Side-chain replacements in a nanobody modelled against a RidA family protein

The target was a RidA family protein with this sequence: MKALAPQSIAAPFGHYSHGIAAGPVVVTSGQLALCPDGSIPEGVEAQADFVFAALRAILAEDGLDFSDVLRFSSFVTRREDMKGYMAARDRACAGLAVKPASTLMIVSGFTRPEFLVEIEALALRRG

The starting nanobody (VHH), numbered sequentially along its chain, was: QVQLVESGGGLVQPGRSLRLSCAASGYTISYKYVAWYRQAPGKQRELVASILGDSMIHYADSVKGRFTISRDNGKNTVYLQMNSLKPEDTAVYYCNVDLGAYWGQGTQVTVSS

The two are predicted to dock like this:
């Protein structure tokens, strides 16, 4: 197994990897919108845009992009934020011939109250 | 193919200005996280400025007030306006999209009398 650790993403909050590649399978940890400068974007849509950038960077460590993603699993903390998340998700997937499967849930929160969204990806390297 | 092409570097005297451009092809960078990094000889690459969407902008303390990052989504291009240039701004400047997913080849900026 190979750990995926893009240099431009903040270090993991503990003993886990941002991504794991094993044969054709690549998975990411859930990503939160912590910018390299230590700031957190205001609002769910900006946070989701950043999180999709982080997911893209993790996948790129193994030469993959969003065309290789089978599923995005996404979590927001408020029902009113579903629309802003969906706007960001739709932009991230707009150029894909086949859109990934999707799960979106409302959860009670993340590691800090400022985080409004967390997204993880399951990808498959195809020939 | 995703390509980022930086341009606008050069040799200038202290106090002058340069405008760097990062033009993207094969990938739409509208509303994406885009950053300018620089690397001086013998130093690590450092974040200079970043933009997410239209309004979330960050600058390194060393360039704040002198540099301005902006984007033109119609041209799929991000700019770095560098005013009041100093010798310590001498470096290769790199365009970066999506937190290291895509990098340009860099453009040299040299500030010297």
């Amino acid at each position: 197994m190979k750990a995926l650790a893009p240099q431009s993403i903040a270090a993991p909050f503990g003993h886990y990897s941002h991504g794991i590649a094993a044969g054709p399978v690549v998975v990411t940890s859930g990503q939160l919108a912590l910018c390299p400068d230590g700031s957190i974007p205001e609002g769910v849509e900006a946070q989701a845009d950043f999180v999709f950038a982080a997911l893209r960077a993790i996948l790129a460590e193994d030469g993959l992009d969003f065309s290789d993603v089978l599923r995005f699993s996404s979590f927001v903390t408020r029902r009113e934020d579903m629309k802003g998340y969906m706007a960001a998700r739709d932009r991230a997937c707009a150029g894909l011939a086949v859109k990934p499967a999707s799960t979106l849930m409302i959860v009670s929160g993340f590691t800090r109250p400022e985080f409004l969204v967390e997204i993880e990806a399951l990808a498959l390297r195809r020939g | 193919q995703v390509q980022l092409v930086e341009s606008g570097g050069g040799l200038v005297q202290p106090g002058r200005s340069l405008r760097l451009s990062c033009a993207a092809s094969g990938y739409t960078i509208s509303y994406k996280y885009v950053a300018w990094y620089r690397q001086a000889p013998g130093k690590q690459r450092e974040l200079v400025a970043s933009i997410l969407g239209d309004s979330m902008i960050h600058y390194a303390d060393s360039v704040k007030g002198r540099f301005t990052i902006s984007r033109d989504n119609g041209k799929n291009t991000v700019y770095l306006q560098m005013n009041s240039l100093k010798p310590e701004d001498t470096a290769v400047y790199y365009c970066n999209v999506d937190l290291g997913a895509y990098w340009g080849q860099g453009t040299q900026v040299t500030v010297s009398s």

All structures and binding outcomes described here came from computational prediction, and none was measured.

The first mutant changed the binder's CDR1, with Y to Q at position 27 and Y to T at position 33. Y27 had hydrogen-bonded to and packed against target R56, while Y33 had rested on target P36 and F50. The pair rendered the binder less potent in the prediction, and the starting design remained the running best. No reliable bound structure emerged. Removing two aromatic rings probably cost packing surface, although their separate effects were unresolved.

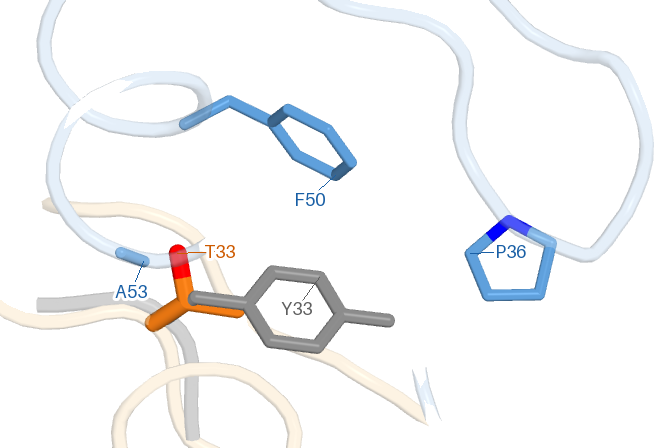
Y to T at position 33 near target P36, F50 and A53, with the old side chain gray, the new one orange and target residues blue. In every panel, a dashed line is a polar contact in that particular model; the text goes by what most predictions agree on, which may be fewer bonds.

The second mutant combined L to T at position 52 in CDR2 with L to F at position 99 in CDR3. L52 had packed against target P41, A46, D49 and F50, and L99 against target I9, P36, F50, A53 and A54. Given these replacements, the model expected greatly diminished binding. It could not place the mutant with confidence. Threonine is smaller and more polar than leucine and phenylalanine is bulkier, so either could have spoiled the fit around target F50.

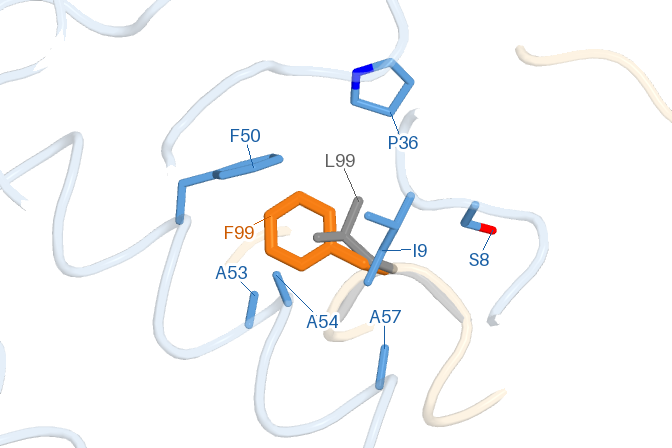
L to F at position 99, overlaid on the earlier pose, with target I9, P36, F50 and A53.

Next came Y to R at position 31 and Y to F at position 33, both in CDR1. Y31 had only grazed target D49, whereas Y33 lay against target P36 and F50. Introducing the two brought a decline in predicted binding. The bound arrangement was uncertain, leaving no evidence that the arginine paired with target D49. Either the added charge or the missing hydroxyl at position 33 may have been responsible.

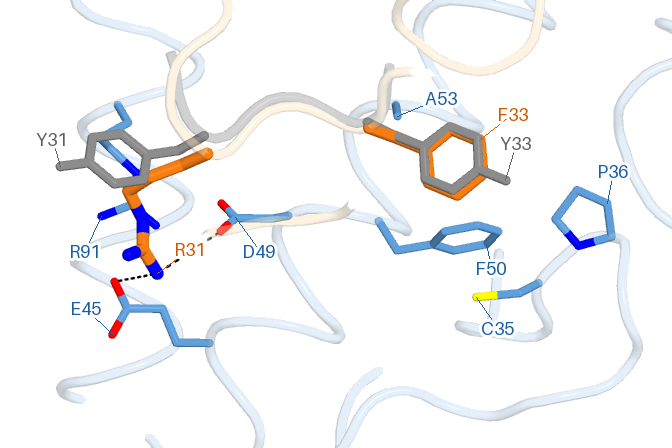
Y to R at position 31 and Y to F at position 33, with target P36, D49, F50 and R91.

The fourth mutant paired Y to N at position 31, at the fringe of target D49, with L to F at position 99, in the nonpolar patch around target F50. Once both were in the sequence, computed affinity was much lower. No dependable pose was found. Two large losses now shared F99, suggesting that a rigid ring fitted this patch poorly, though it was never tested alone.

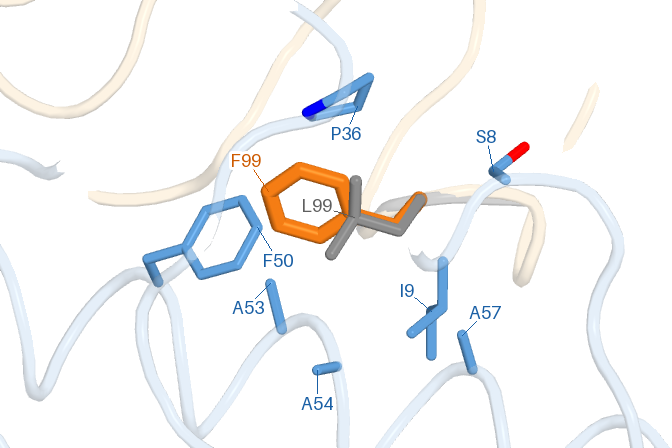
L to F at position 99, superimposed on the earlier pose, among target I9, F50, A53 and A54.

The fifth mutant carried Y to F at position 33 and L to I at position 52. Both original residues had touched target F50, with Y33 also reaching target P36 and L52 reaching target P41, A46 and D49. These replacements rendered the binder less potent in the model, and the starting design still stood. The complex could not be modelled reliably. Since both changes preserved hydrophobic character, the tyrosine hydroxyl or the exact branching of leucine may have mattered.

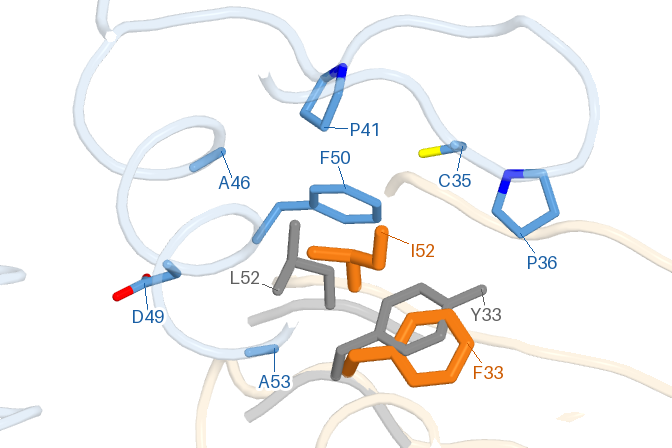
Y to F at position 33 and L to I at position 52, with target P36, P41, A46 and F50.

The sixth mutant introduced M to Y at position 56 in CDR2 and D to R at position 98 in CDR3. M56 had packed on target P41, and D98 had lain against target A53 and R56, forming a salt bridge with the latter. Given this pair, the model expected diminished binding. It settled on no trustworthy pose. Reversing the charge beside target R56 plausibly turned attraction into repulsion, and the bulky tyrosine may also have contributed.

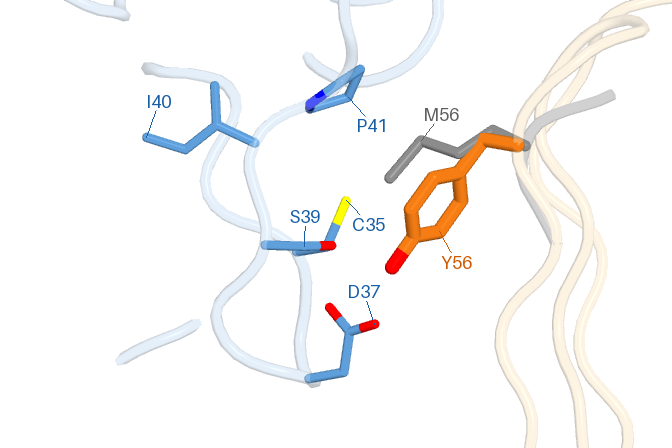
M to Y at position 56, overlaid on the earlier pose, near target D37, S39 and P41.

The seventh mutant made two CDR2 replacements, D to E at position 54 and M to S at position 56. D54 had no consistent contact with the target, and M56 rested on target P41. Introducing them gave an improvement in predicted binding, and this mutant became the running best. E54 also stayed clear of the target, while S56 only brushed target P41 and A46. The contacts did not explain the gain, though a small polar residue may have suited the binder's loop better than methionine.

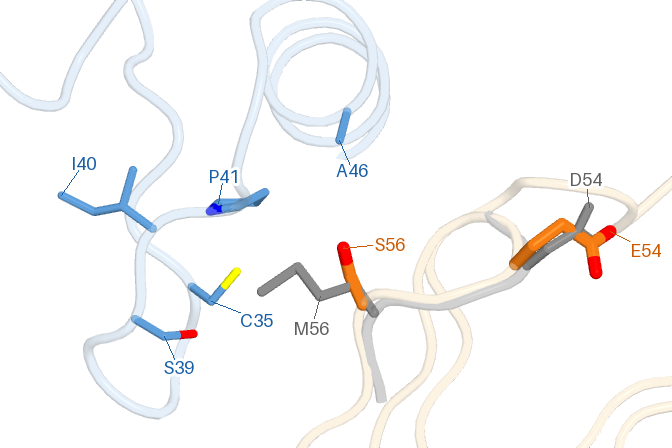
D to E at position 54 and M to S at position 56, with target S39, P41 and A46.

On that background, Y to F at position 33 was combined with H to N at position 58 in CDR2. Y33 had touched target P36 and F50, and H58 had packed against and hydrogen-bonded to target D37. Once these were in the sequence, modelled affinity was lower than for the running best. F33 kept its contact with target F50 but lost target P36, and N58 made only glancing contact with target D37 and S39. Both changes thus appeared to loosen the hold on one target loop.

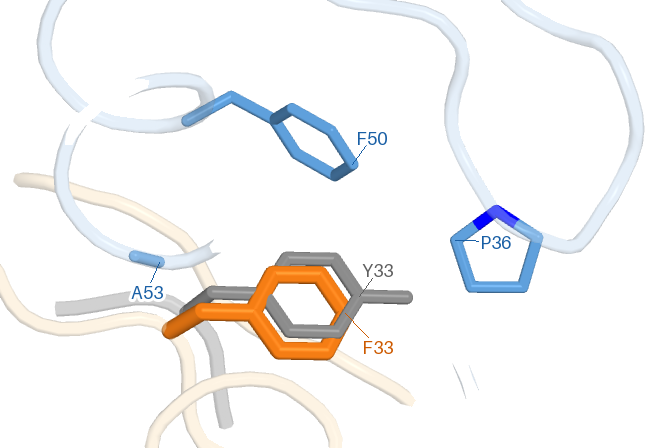
Y to F at position 33, with target P36, F50 and A53.

The ninth mutant had S to V at position 56 and L to I at position 99. S56 had skimmed target P41 and A46, while L99 occupied the patch formed by target I9, P36, F50, A53 and A54. The pair rendered the binder far less potent in the prediction. No credible complex was obtained. Isoleucine matches leucine in size but branches nearer the backbone, so the patch may have been selective for shape, although the valine could not be excluded as a cause.

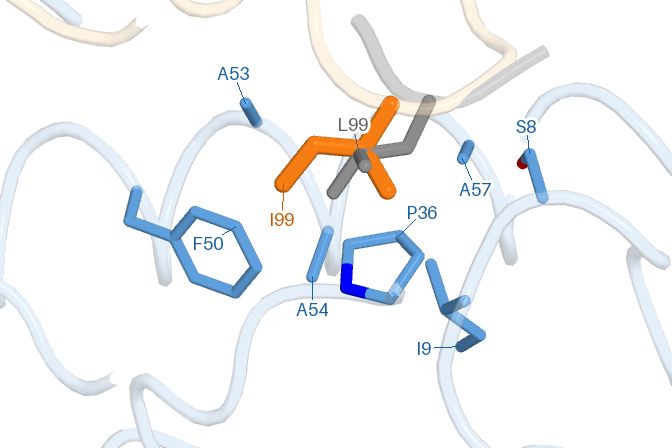
L to I at position 99, with target I9, P36, F50, A53 and A54.

The tenth mutant joined H to F at position 58 with L to S at position 99. H58 had supplied the hydrogen bond to target D37, and L99 the nonpolar packing around target F50. Given these replacements, the model expected sharply diminished binding. The binder's placement was again uncertain. Phenylalanine could not keep the hydrogen bond, and serine probably left the patch unfilled. Larger, differently branched and smaller residues at position 99 had now all accompanied large losses.

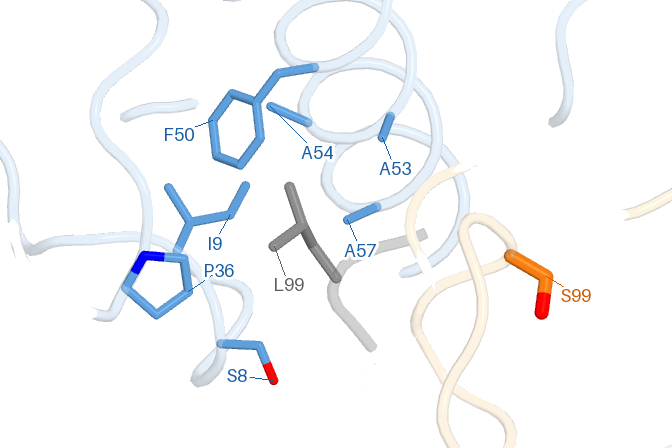
L to S at position 99, superimposed on the earlier pose, with target I9, P36, F50 and A54.

Next were H to Y at position 58 and A to P at position 101 in CDR3. H58 was hydrogen-bonded to target D37, and in the running best A101 lay only lightly against target R56, A57 and A60. Introducing both produced an improvement in predicted binding, and they were carried forward. Y58 packed on target D37 without the hydrogen bond, and P101 packed on target A60. Binder framework residue L47 gained contact with target P36 and D37, as did L99 with target S8. A broader ring or a proline-stiffened CDR3 may have seated the binder more closely.

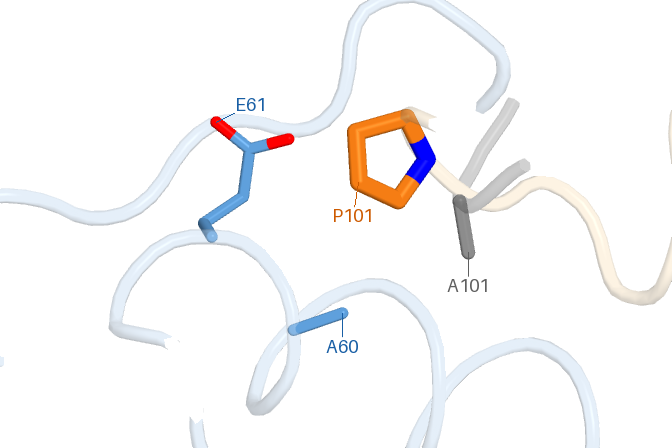
A to P at position 101 near target A60 and E61, with the earlier binder overlaid on the new pose.

The twelfth mutant carried Y to D at position 27 and D to E at position 98. Y27 had bonded to and packed on target R56, and D98 had touched target A53 and R56, forming the salt bridge. Once both were in the sequence, computed affinity was lower. D27 made no lasting contact, while E98 kept the bridge and touched target A53. Binder L52 lost target D49 and L99 lost target S8, although binder K32 no longer sat close to the like charge of target R56. Loss of the ring or the longer acid may have shifted the binder, and keeping the bridge was evidently insufficient.

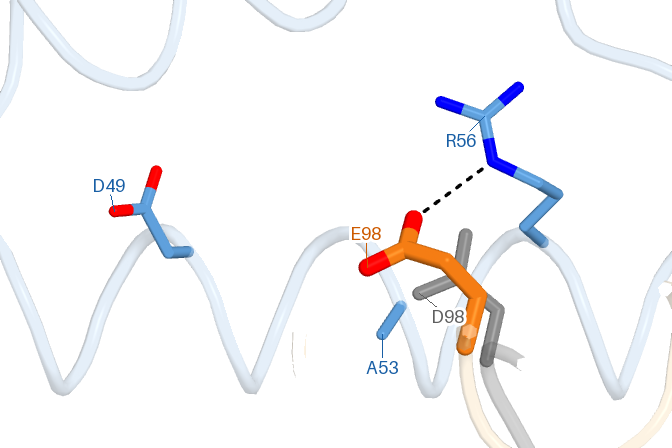
D to E at position 98, with target D49, A53 and R56.

The thirteenth mutant combined L to K at position 52 with P to Y at position 101. L52 had packed on target P41, D49 and F50, and P101 on target A60. The replacements rendered the binder much less potent in the model. No well-defined pose resulted. Despite the nearby target D49, lysine probably brought charge into a largely nonpolar contact, and tyrosine may have crowded the target helix.

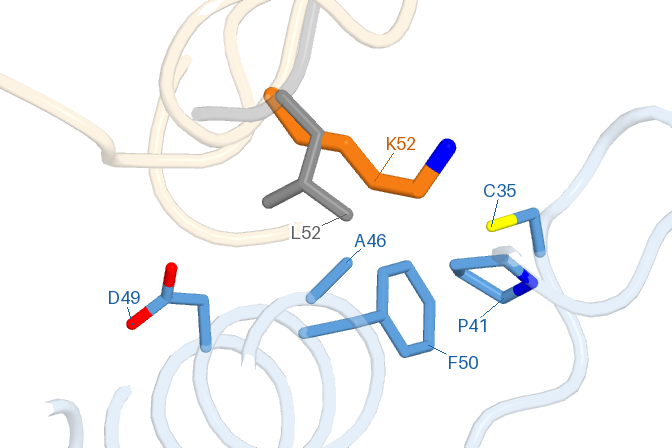
L to K at position 52, overlaid on the earlier pose, with target P41, A46, D49 and F50.

The fourteenth mutant altered CDR3 with N to Y at position 96 and D to M at position 98. N96 had scarcely reached target S8, whereas D98 lay on target A53 and paired with target R56. Given these changes, the model expected greatly diminished binding. It produced no reliable complex. Methionine could not form the salt bridge, and the large tyrosine may have disturbed the base of the binder's loop.

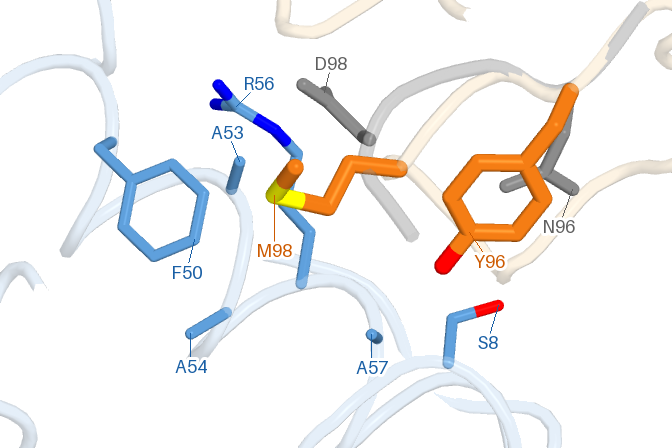
N to Y at position 96 and D to M at position 98, overlaid on the earlier pose, with target S8, A53 and R56.

The fifteenth mutant had S to R at position 50 in CDR2 and G to A at position 100 in CDR3. S50 had marginal contact with target D37, as did G100 with target S8 and A57. Introducing the pair gave an improvement in predicted binding and a new running best. Binder R50 formed a salt bridge with target D37 and a hydrogen bond to target S39, while A100 had no persistent contact. Binder L47, L99 and P101 lost their packing on target P36, S8 and A60, respectively. The new polar bonds probably outweighed those losses, though the alanine's share was unknown.

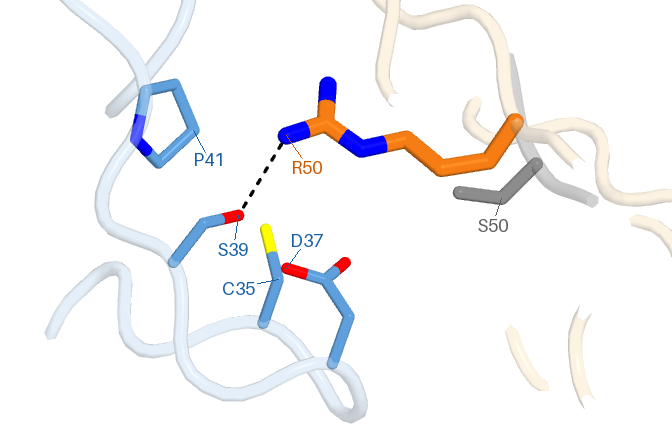
S to R at position 50, with target C35, D37, S39 and P41.

The sixteenth mutant added Y to F at position 27 and Y to W at position 58. By then Y27 only grazed target R56, and Y58 packed on target D37. Once both were in the sequence, predicted affinity was higher, and both were retained. F27 had no stable target contact, and W58 still packed on target D37. The larger ring may have covered that loop better, but the contacts alone did not account for the gain.

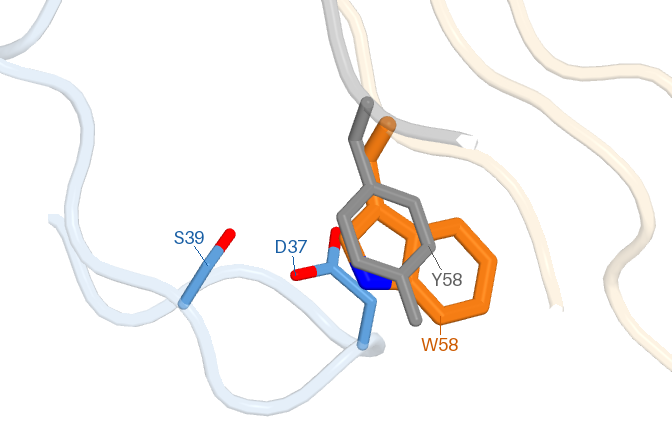
Y to W at position 58, with target D37 and S39.

This mutant was the best design overall, with a confidently modelled interface and predicted binding far better than at the start. It carried F27, R50, E54, S56, W58, A100 and P101 in this sequence: QVQLVESGGGLVQPGRSLRLSCAASGFTISYKYVAWYRQAPGKQRELVARILGESSIWYADSVKGRFTISRDNGKNTVYLQMNSLKPEDTAVYYCNVDLAPYWGQGTQVTVSS

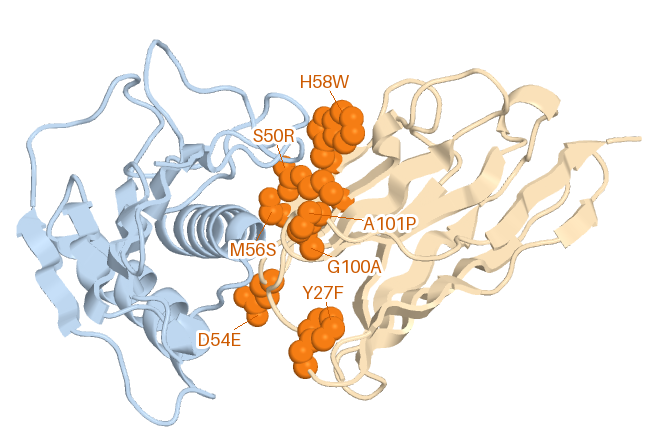
The final complex, with the target pale blue, the binder pale orange and side chains that differ from the start as orange spheres.

The predictions favored a closely fitted hydrophobic core around target F50, supplied by binder Y33, L52 and L99. In the best design, Y33 also covered target P36, and L52 reached target P41, A46 and D49. L99 packed on target S8, I9, P36, A53 and A54 and made a backbone hydrogen bond to S8. Beside this core, the model preferred complementary charges, with the short acid D98 at target R56 and the long basic R50 at target D37 and S39. It also favored a large aromatic at binder position 58 against target D37, which framework L47 touched as well. Binder Y31 added packing on target R91, while small S56 and rigid P101 accompanied gains without firm contacts in the best design.

Because replacements were always paired, these preferences remained inferences. The predictions argued against even conservative changes at binder positions 33, 52 and 99, against reversing, removing or lengthening the acid at position 98, and against trading the aromatic rings at positions 27 and 58 for smaller polar side chains.